Designing a minibinder against a Pseudomonas phage tail assembly chaperone

Target sequence: MIYAKWIEADARFAFSLADNGGQQITASMRDALLSEEAAGKVIMPDANGLPVVVAPSPTAEQSAARERAWRDQALSAVMGIRDRHRDQKEINVPTTLSDEQFNELLMYMQALRDWPQSVDFPAPGHRPGGPVWIGSANDQV

Starting binder: NPPPLANETAMRRGKAIDVQAIEEDGKYYLRVGEVKPGEELPEVTEVIPVDLPENPSQEEAMEAIDEWFRSQ

Predicted complex (target, then binder):
């Protein structure tokens, strides 16, 4: 019989053999929770104060790396649209994009390049948004 | 041996550490040991003197254990 009490000041559980005012768990459960914590998981209280395993929050370095990878993929996804417009102009055929759409595309691509220097980086909710038409143009002609 | 005044088990550096607050001859100590999975008794590795008031409450003993964990 193990008592698991959440210690707010330390943001952790205290596991005790004596009643510390915590919730009762089995010794097997305590051993499993400690094993998960050793593997990098975080132990948090549920609504009833019982310990549960949750995934750790990403580090600042991991968040930045994720956002740079997203930015690189977003740039790659629209590079063909830019190249096609330039090729069409060079050979004097009607372009798929209007001049205004092409300018919007270039502005979006520049915002993507600048994303790591933004004050909002690496918050995913502040990623540069593309022009509303970008989904249709990505469908290759 | 009489039961400890308080004990806590927590993970430190990949090891399950058990700390017991004990009284012996009017003096107070923290008995620190590693608990391996499936074992009942910790392997005591350290015994540290601690300042506690005479006849400490369980809460006072647990706070001393908490302070030790914070210092690790």
């Amino acid at each position: 019989m193990i008592y698991a009490k959440w210690i707010e000041a330390d943001a952790r559980f205290a596991f005790s053999l004596a009643d510390n005012g915590g919730q009762q768990i089995t010794a097997s459960m305590r051993d499993a929770l400690l094993s998960e914590e050793a593997a990098g998981k975080v132990i948090m209280p549920d609504a009833n104060g019982l310990p549960v395993v949750v995934a750790p929050s990403p580090t600042a370095e991991q968040s930045a790396a994720r956002e740079r990878a997203w930015r690189d993929q977003a740039l790659s996804a629209v590079m063909g649209i830019r190249d096609r417009h330039r090729d069409q102009k060079e050979i004097n055929v009607p372009t798929t994009l209007s001049d205004e759409q092409f300018n919007e595309l270039l502005m979006y691509m520049q915002a993507l390049r600048d994303w790591p220097q933004s004050v909002d980086f690496p918050a995913p909710g502040h990623r540069p948004g593309g022009p509303v038409w970008i989904g249709s143009a990505n469908d290759q002609v | 041996n009489p039961p400890p005044l308080a004990n806590e088990t927590a993970m430190r550096r990949g090891k399950a550490i058990d700390v017991q607050a004990i009284e012996e001859d009017g003096k107070y100590y923290l008995r620190v040991g590693e608990v391996k999975p499936g074992e009942e008794l910790p392997e005591v590795t350290e015994v540290i003197p601690v300042d506690l008031p005479e006849n400490p409450s369980q809460e006072e003993a647990m706070e001393a254990i908490d302070e030790w964990f914070r210092s690790q």

All structures and binding effects described here come from computation, and none has been measured.

1. M11F is predicted to boost binding greatly. The starting design has no reliable modelled position on the target, whereas this variant settles into one. Phe11, in the binder's first strand, rests against target Phe15, Arg30, Leu33, Leu34 and Glu37. A rigid aromatic ring probably fills this largely hydrophobic patch better than flexible methionine does. M11F is kept, and this variant becomes the best design so far.

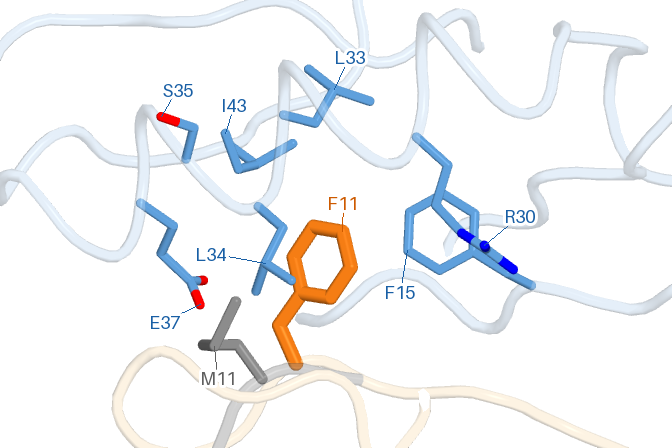
M11F near target Phe15, Arg30, Leu33, Leu34 and Glu37, with the old side chain gray, the new one orange and the target's residues blue. Throughout, dashed lines are the polar contacts of just the one model drawn; a bond that most other predictions lack is treated as absent in the text.

2. T9W ranks far worse. Binder Thr9 lies against target Phe15, and their backbones share a hydrogen bond. Tryptophan preserves both interactions and also reaches target Ile2, Ser16, Leu17 and Arg30. However, binder Asn7 and Gly38 lose hydrogen bonds to target Ser16 and Asp31, respectively, and binder Phe11 loses touch with target Arg30. The bulky ring seems to gain its contacts by disturbing its neighbors, so Thr9 stays.

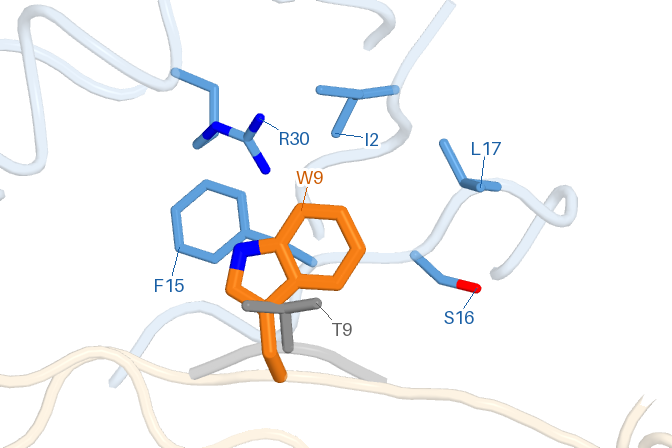
T9W beside target Ile2, Phe15, Ser16, Leu17 and Arg30.

3. E8Y is expected to hurt a great deal. Binder Glu8 forms a salt bridge with target Arg12 and leans on target Ala14. With tyrosine here, the binder can no longer be placed with confidence. Losing the negative charge and adding a large ring may both contribute, but there is no dependable structure to tell them apart. Glu8 is retained.

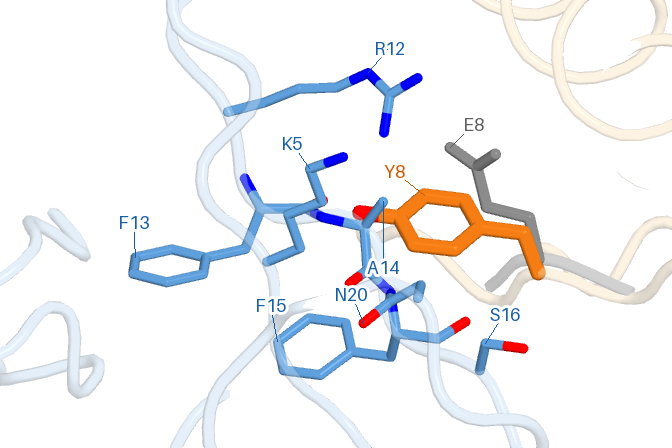
E8Y laid onto the earlier design's pose, near target Arg12, Phe13, Ala14 and Phe15.

4. A10W leaves predicted binding about the same. Binder Ala10 touches target Arg12, and tryptophan extends that contact to target Asp10 and Ala14, while the backbone of binder Phe11 gains a hydrogen bond to target Arg12. In exchange, binder Glu8 and Asp66 lose their salt bridges to that arginine, and Glu8 leaves target Ala14. Gains and losses appear to cancel, and the mutation is not kept. Losing Glu8's salt bridge is evidently tolerable here, so it may not be the whole explanation for E8Y.

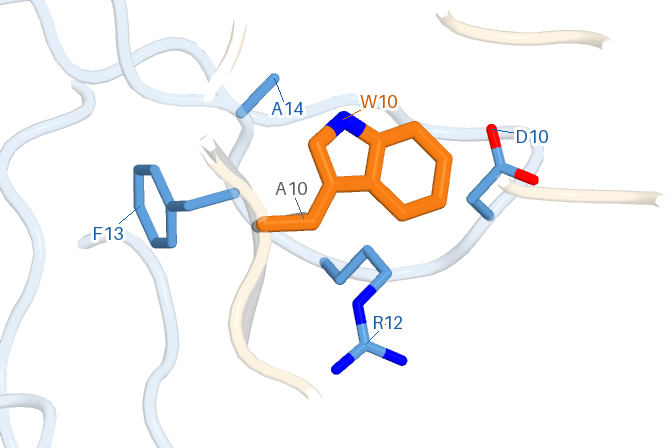
A10W with target Asp10, Arg12, Phe13 and Ala14.

5. F11S is predicted to diminish binding sharply. Of the target residues that binder Phe11 covers, serine touches only Glu37. New contacts from binder Asn7 to target Leu17 and from binder Gln58 to the backbone of target Asp19 do not compensate. A small polar side chain presumably leaves the hydrophobic patch unfilled, and Phe11 stays.

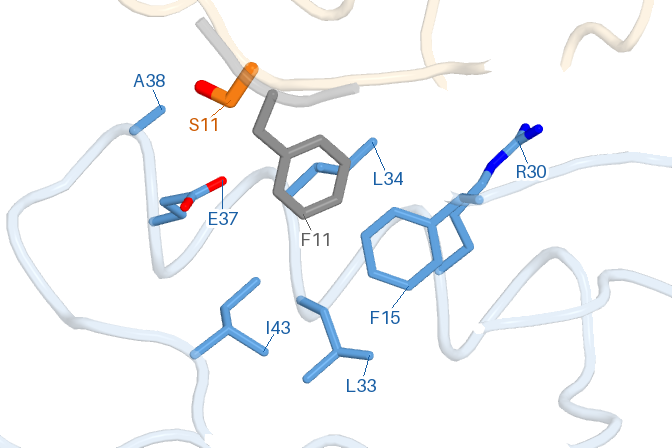
F11S facing target Phe15, Arg30, Leu33, Leu34 and Glu37.

6. N7E ranks better than the best design so far. In the binder's first strand, Glu7 makes the same hydrogen bonds as Asn7, to target Ser16 and to the backbone of target Leu17. The side chain is now longer and negatively charged, but the unchanged contacts do not explain the gain. N7E is carried forward alongside M11F.

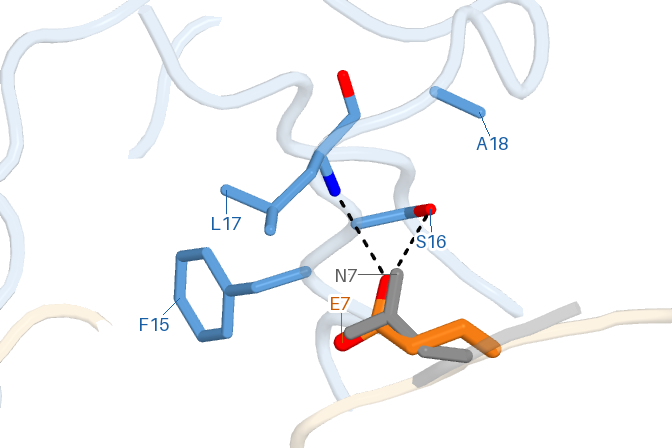
N7E next to target Phe15, Ser16, Leu17 and Ala18.

7. E8Y/V35E is expected to hurt badly. Before the change, binder Glu8 pairs with target Arg12, and binder Val35, in a loop, only grazes target Arg30. Afterward there is no trustworthy model of the complex. E8Y had this effect alone in variant 3, so it could account for the result, and we learn little about V35E. Both are discarded.

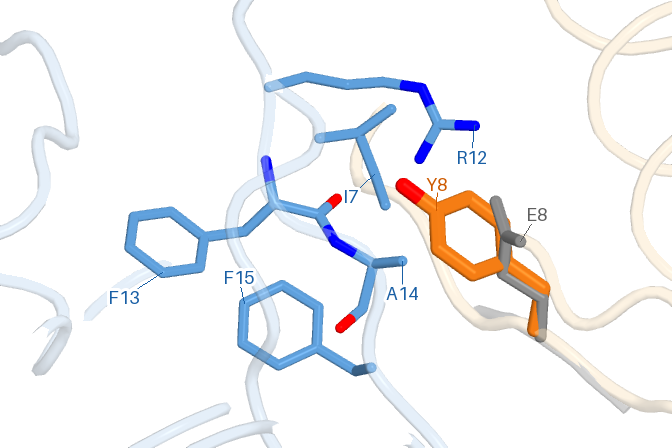
E8Y laid onto the earlier design's pose, with target Ile7, Arg12, Ala14 and Phe15.

8. F11S, now in the presence of Glu7, again ranks far worse. Binder Ser11 hydrogen-bonds to target Glu37, but the ring's packing is gone, and binder Thr9 no longer lies against target Phe15. A polar link at the rim seems a poor substitute for covering the nonpolar surface. The binder keeps Phe11.

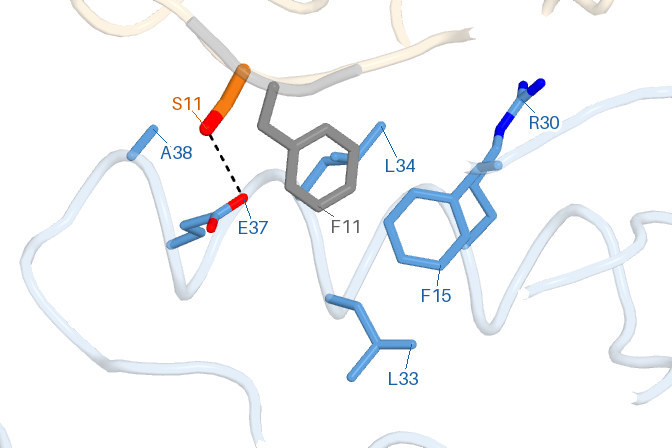
F11S among target Phe15, Leu33, Leu34, Glu37 and Ala38.

9. P37K/D66R is predicted to boost binding. In a binder loop, Pro37 touches target Asp31; the longer Lys37 keeps that contact, reaches target Leu34 and hydrogen-bonds to target Ser35. In the binder's helix, Asp66 forms a salt bridge with target Arg12 but sits near the like-charged target Asp10. Arg66 instead rests on target Ile7, although its own charge is now close to target Arg12. Elsewhere, binder Glu40 comes to lie on target Leu17, and binder Glu7 loses its backbone-mediated hydrogen bonds to target Ser16 and Leu17. The added packing may outweigh these costs, but neither mutation can be credited separately. Both enter the best design so far.

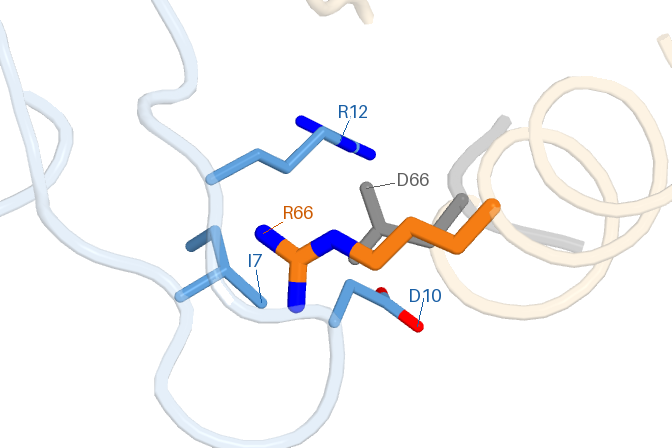
D66R near target Ile7, Asp10 and Arg12.

10. With A10P/K15E, the design ranks far worse. Binder Ala10 had been in contact with target Arg12, and binder Lys15, in the second strand, had just brushed target Leu34. The variant has no well-defined position on the target. Proline lacks a backbone NH and could distort the strand that carries Thr9 and Phe11, though the charge reversal at position 15 may also matter. Neither mutation is kept.

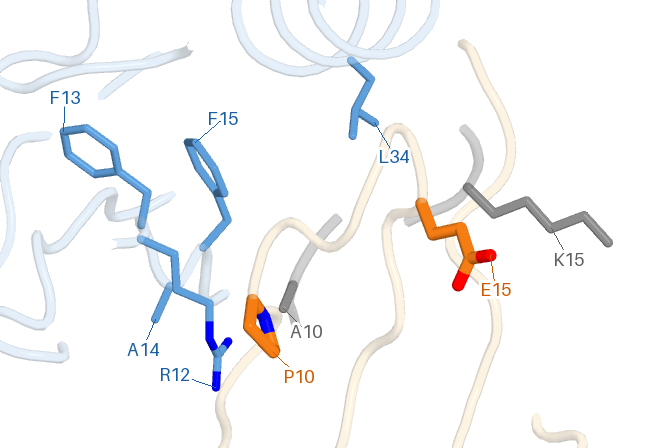
A10P/K15E with target Arg12, Phe13, Ala14, Phe15 and Leu34.

11. R66Y is expected to hurt considerably. Tyrosine removes the like-charge pairing of binder Arg66 with target Arg12, yet the modelled complex becomes unreliable, so we cannot say whether the contact with target Ile7 survives. Both aspartate and arginine allow a defined complex, which suggests that a charged side chain suits this polar spot better than an aromatic ring. Arg66 remains.

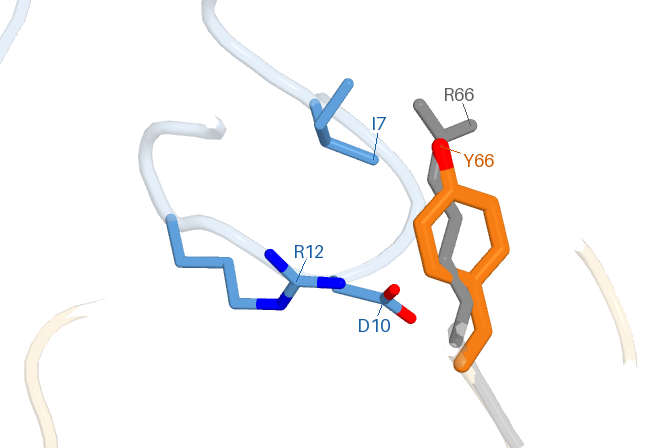
R66Y beside target Ile7, Asp10 and Arg12.

12. F11R is predicted to diminish binding severely. Without the ring of binder Phe11, no convincing arrangement on the target emerges. Arginine could in principle pair with target Glu37, but it would also bring a charge against target Phe15, Leu33 and Leu34, and close to target Arg30. Size alone is apparently not enough, and the mutation is dropped.

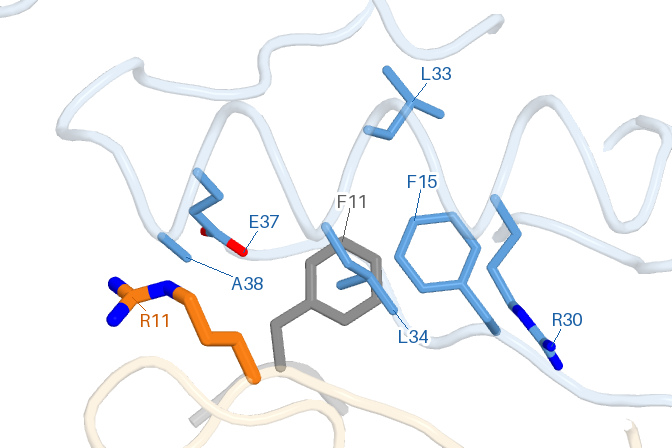
F11R near target Phe15, Arg30, Leu33, Leu34 and Glu37.

13. F11S/E43V ranks far worse. Binder Ser11 again trades the ring's packing for a hydrogen bond to target Glu37, which also gains one from the backbone of binder Gly14. Position 43, in the binder's fourth strand, makes no lasting contact with the target as either glutamate or valine. Given variants 5 and 8, F11S is the likely cause. Both mutations are set aside.

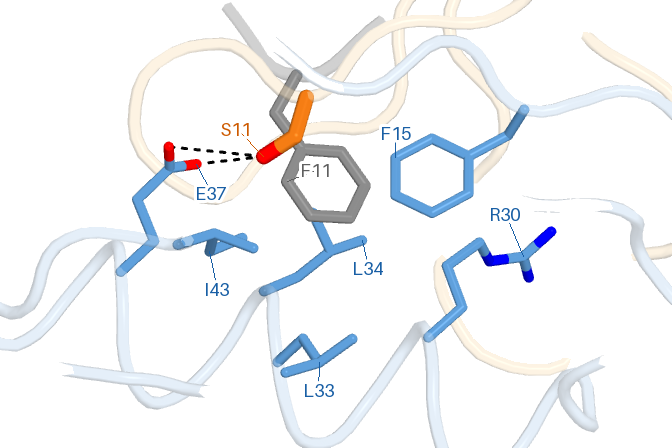
F11S with target Phe15, Arg30, Leu33, Leu34, Glu37 and Ile43.

14. F11L/E40A is expected to hurt. Binder Leu11 keeps the hydrophobic contacts with target Phe15, Leu33 and Leu34 but falls short of target Arg30 and Glu37, and binder Ala40 scarcely reaches target Leu17, on which Glu40 rested. The backbones of binder Arg13 and Gly14 gain hydrogen bonds to target Glu37. The setback is milder than with serine, consistent with leucine partly filling the patch, although the shares of the two mutations are unknown. Neither is adopted.

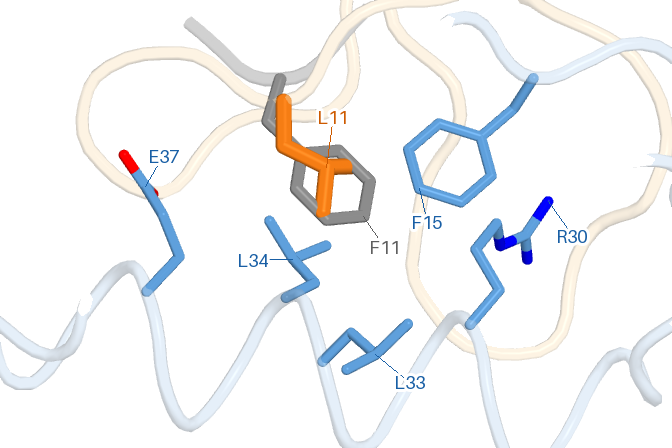
F11L against target Phe15, Arg30, Leu33, Leu34 and Glu37.

15. E40D makes no appreciable difference to the ranking. Aspartate keeps the negative charge on a shorter side chain, exchanging binder Glu40's packing on target Leu17 for glancing contacts with target Leu17, Ala27 and Arg30. Close packing from this loop position therefore seems dispensable. With nothing gained, Glu40 stays.

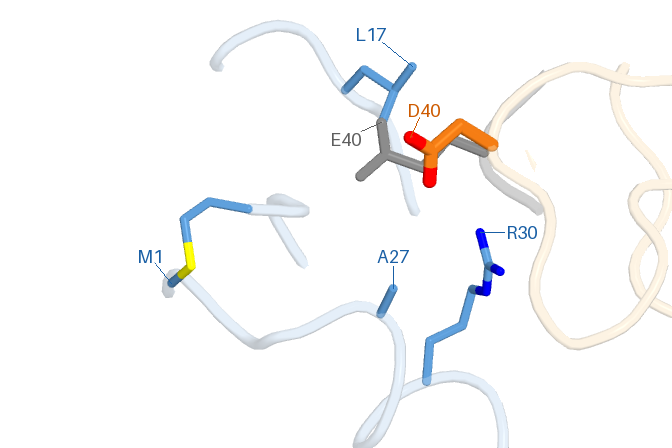
E40D near target Met1, Leu17, Ala27 and Arg30.

16. A10I/E39P is predicted to diminish binding substantially. Binder Ile10 adds target Ala14 to alanine's contact with target Arg12, and binder Glu7 recovers its earlier hydrogen bonds. In the loop, however, Pro39 lacks the backbone hydrogen bond that Glu39 makes to target Arg30, and binder Glu40 leaves target Leu17. Since position 10 tolerates tryptophan, a loop reshaped by proline is the more plausible cause, though this variant does not isolate it. Both mutations are dropped.

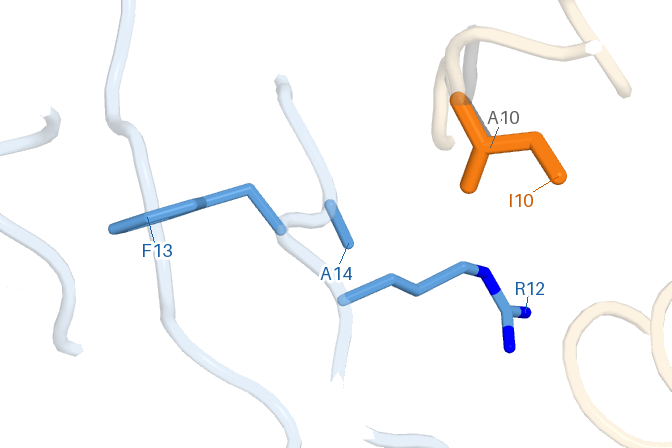
A10I beside target Arg12, Phe13 and Ala14.

17. V35I is expected neither to help nor to hurt. Like valine, isoleucine at this binder loop position only skims target Arg30. The extra carbon apparently finds nothing more to rest on, and Val35 is retained.

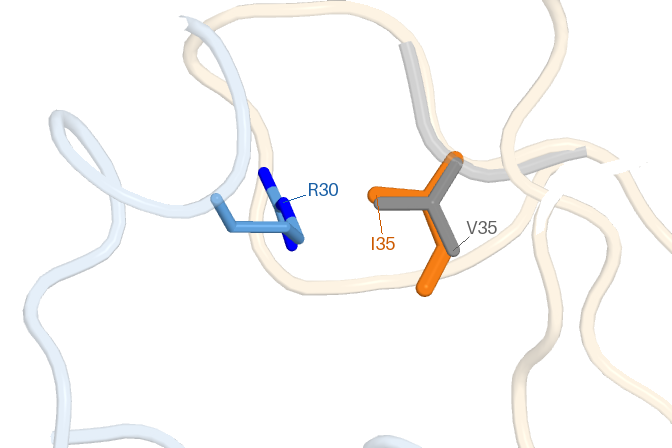
V35I next to target Arg30.

The best design overall is variant 9, which carries N7E/M11F/P37K/D66R. It ranks far better than the starting binder, and its interface is predicted with confidence.

Final binder: NPPPLAEETAFRRGKAIDVQAIEEDGKYYLRVGEVKKGEELPEVTEVIPVDLPENPSQEEAMEAIREWFRSQ

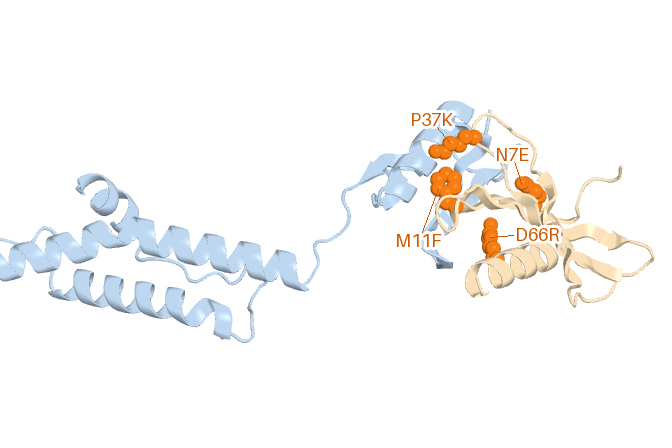
The whole final complex, with the target pale blue, the binder pale orange and the side chains that differ from the start as orange spheres.

Above all, the predictions favor phenylalanine at binder position 11, covering target Phe15, Leu33 and Leu34 and reaching Arg30 and Glu37. Methionine, serine and arginine fare much worse there, and leucine, tried only with E40A, also falls short. Along the same strand, they favor glutamate at 7 beside target Ser16, glutamate at 8 facing target Arg12, and a compact threonine at 9, whose backbone pairs with target Phe15. Alanine suffices at 10.

In the binder's loop, the favored arrangement has Lys37 against target Asp31, Leu34 and Ser35, with the backbones of Gly38 and Glu39 hydrogen-bonded to target Asp31 and Arg30. In its helix, Arg66 lies on target Ile7 and Arg70 forms a salt bridge with target Asp10. Lys37 and Arg66 are supported only as a pair, while positions 35 and 40 accept conservative changes. The predictions argue against tyrosine at 8 or 66, tryptophan at 9 and, less certainly, proline at 10 or 39.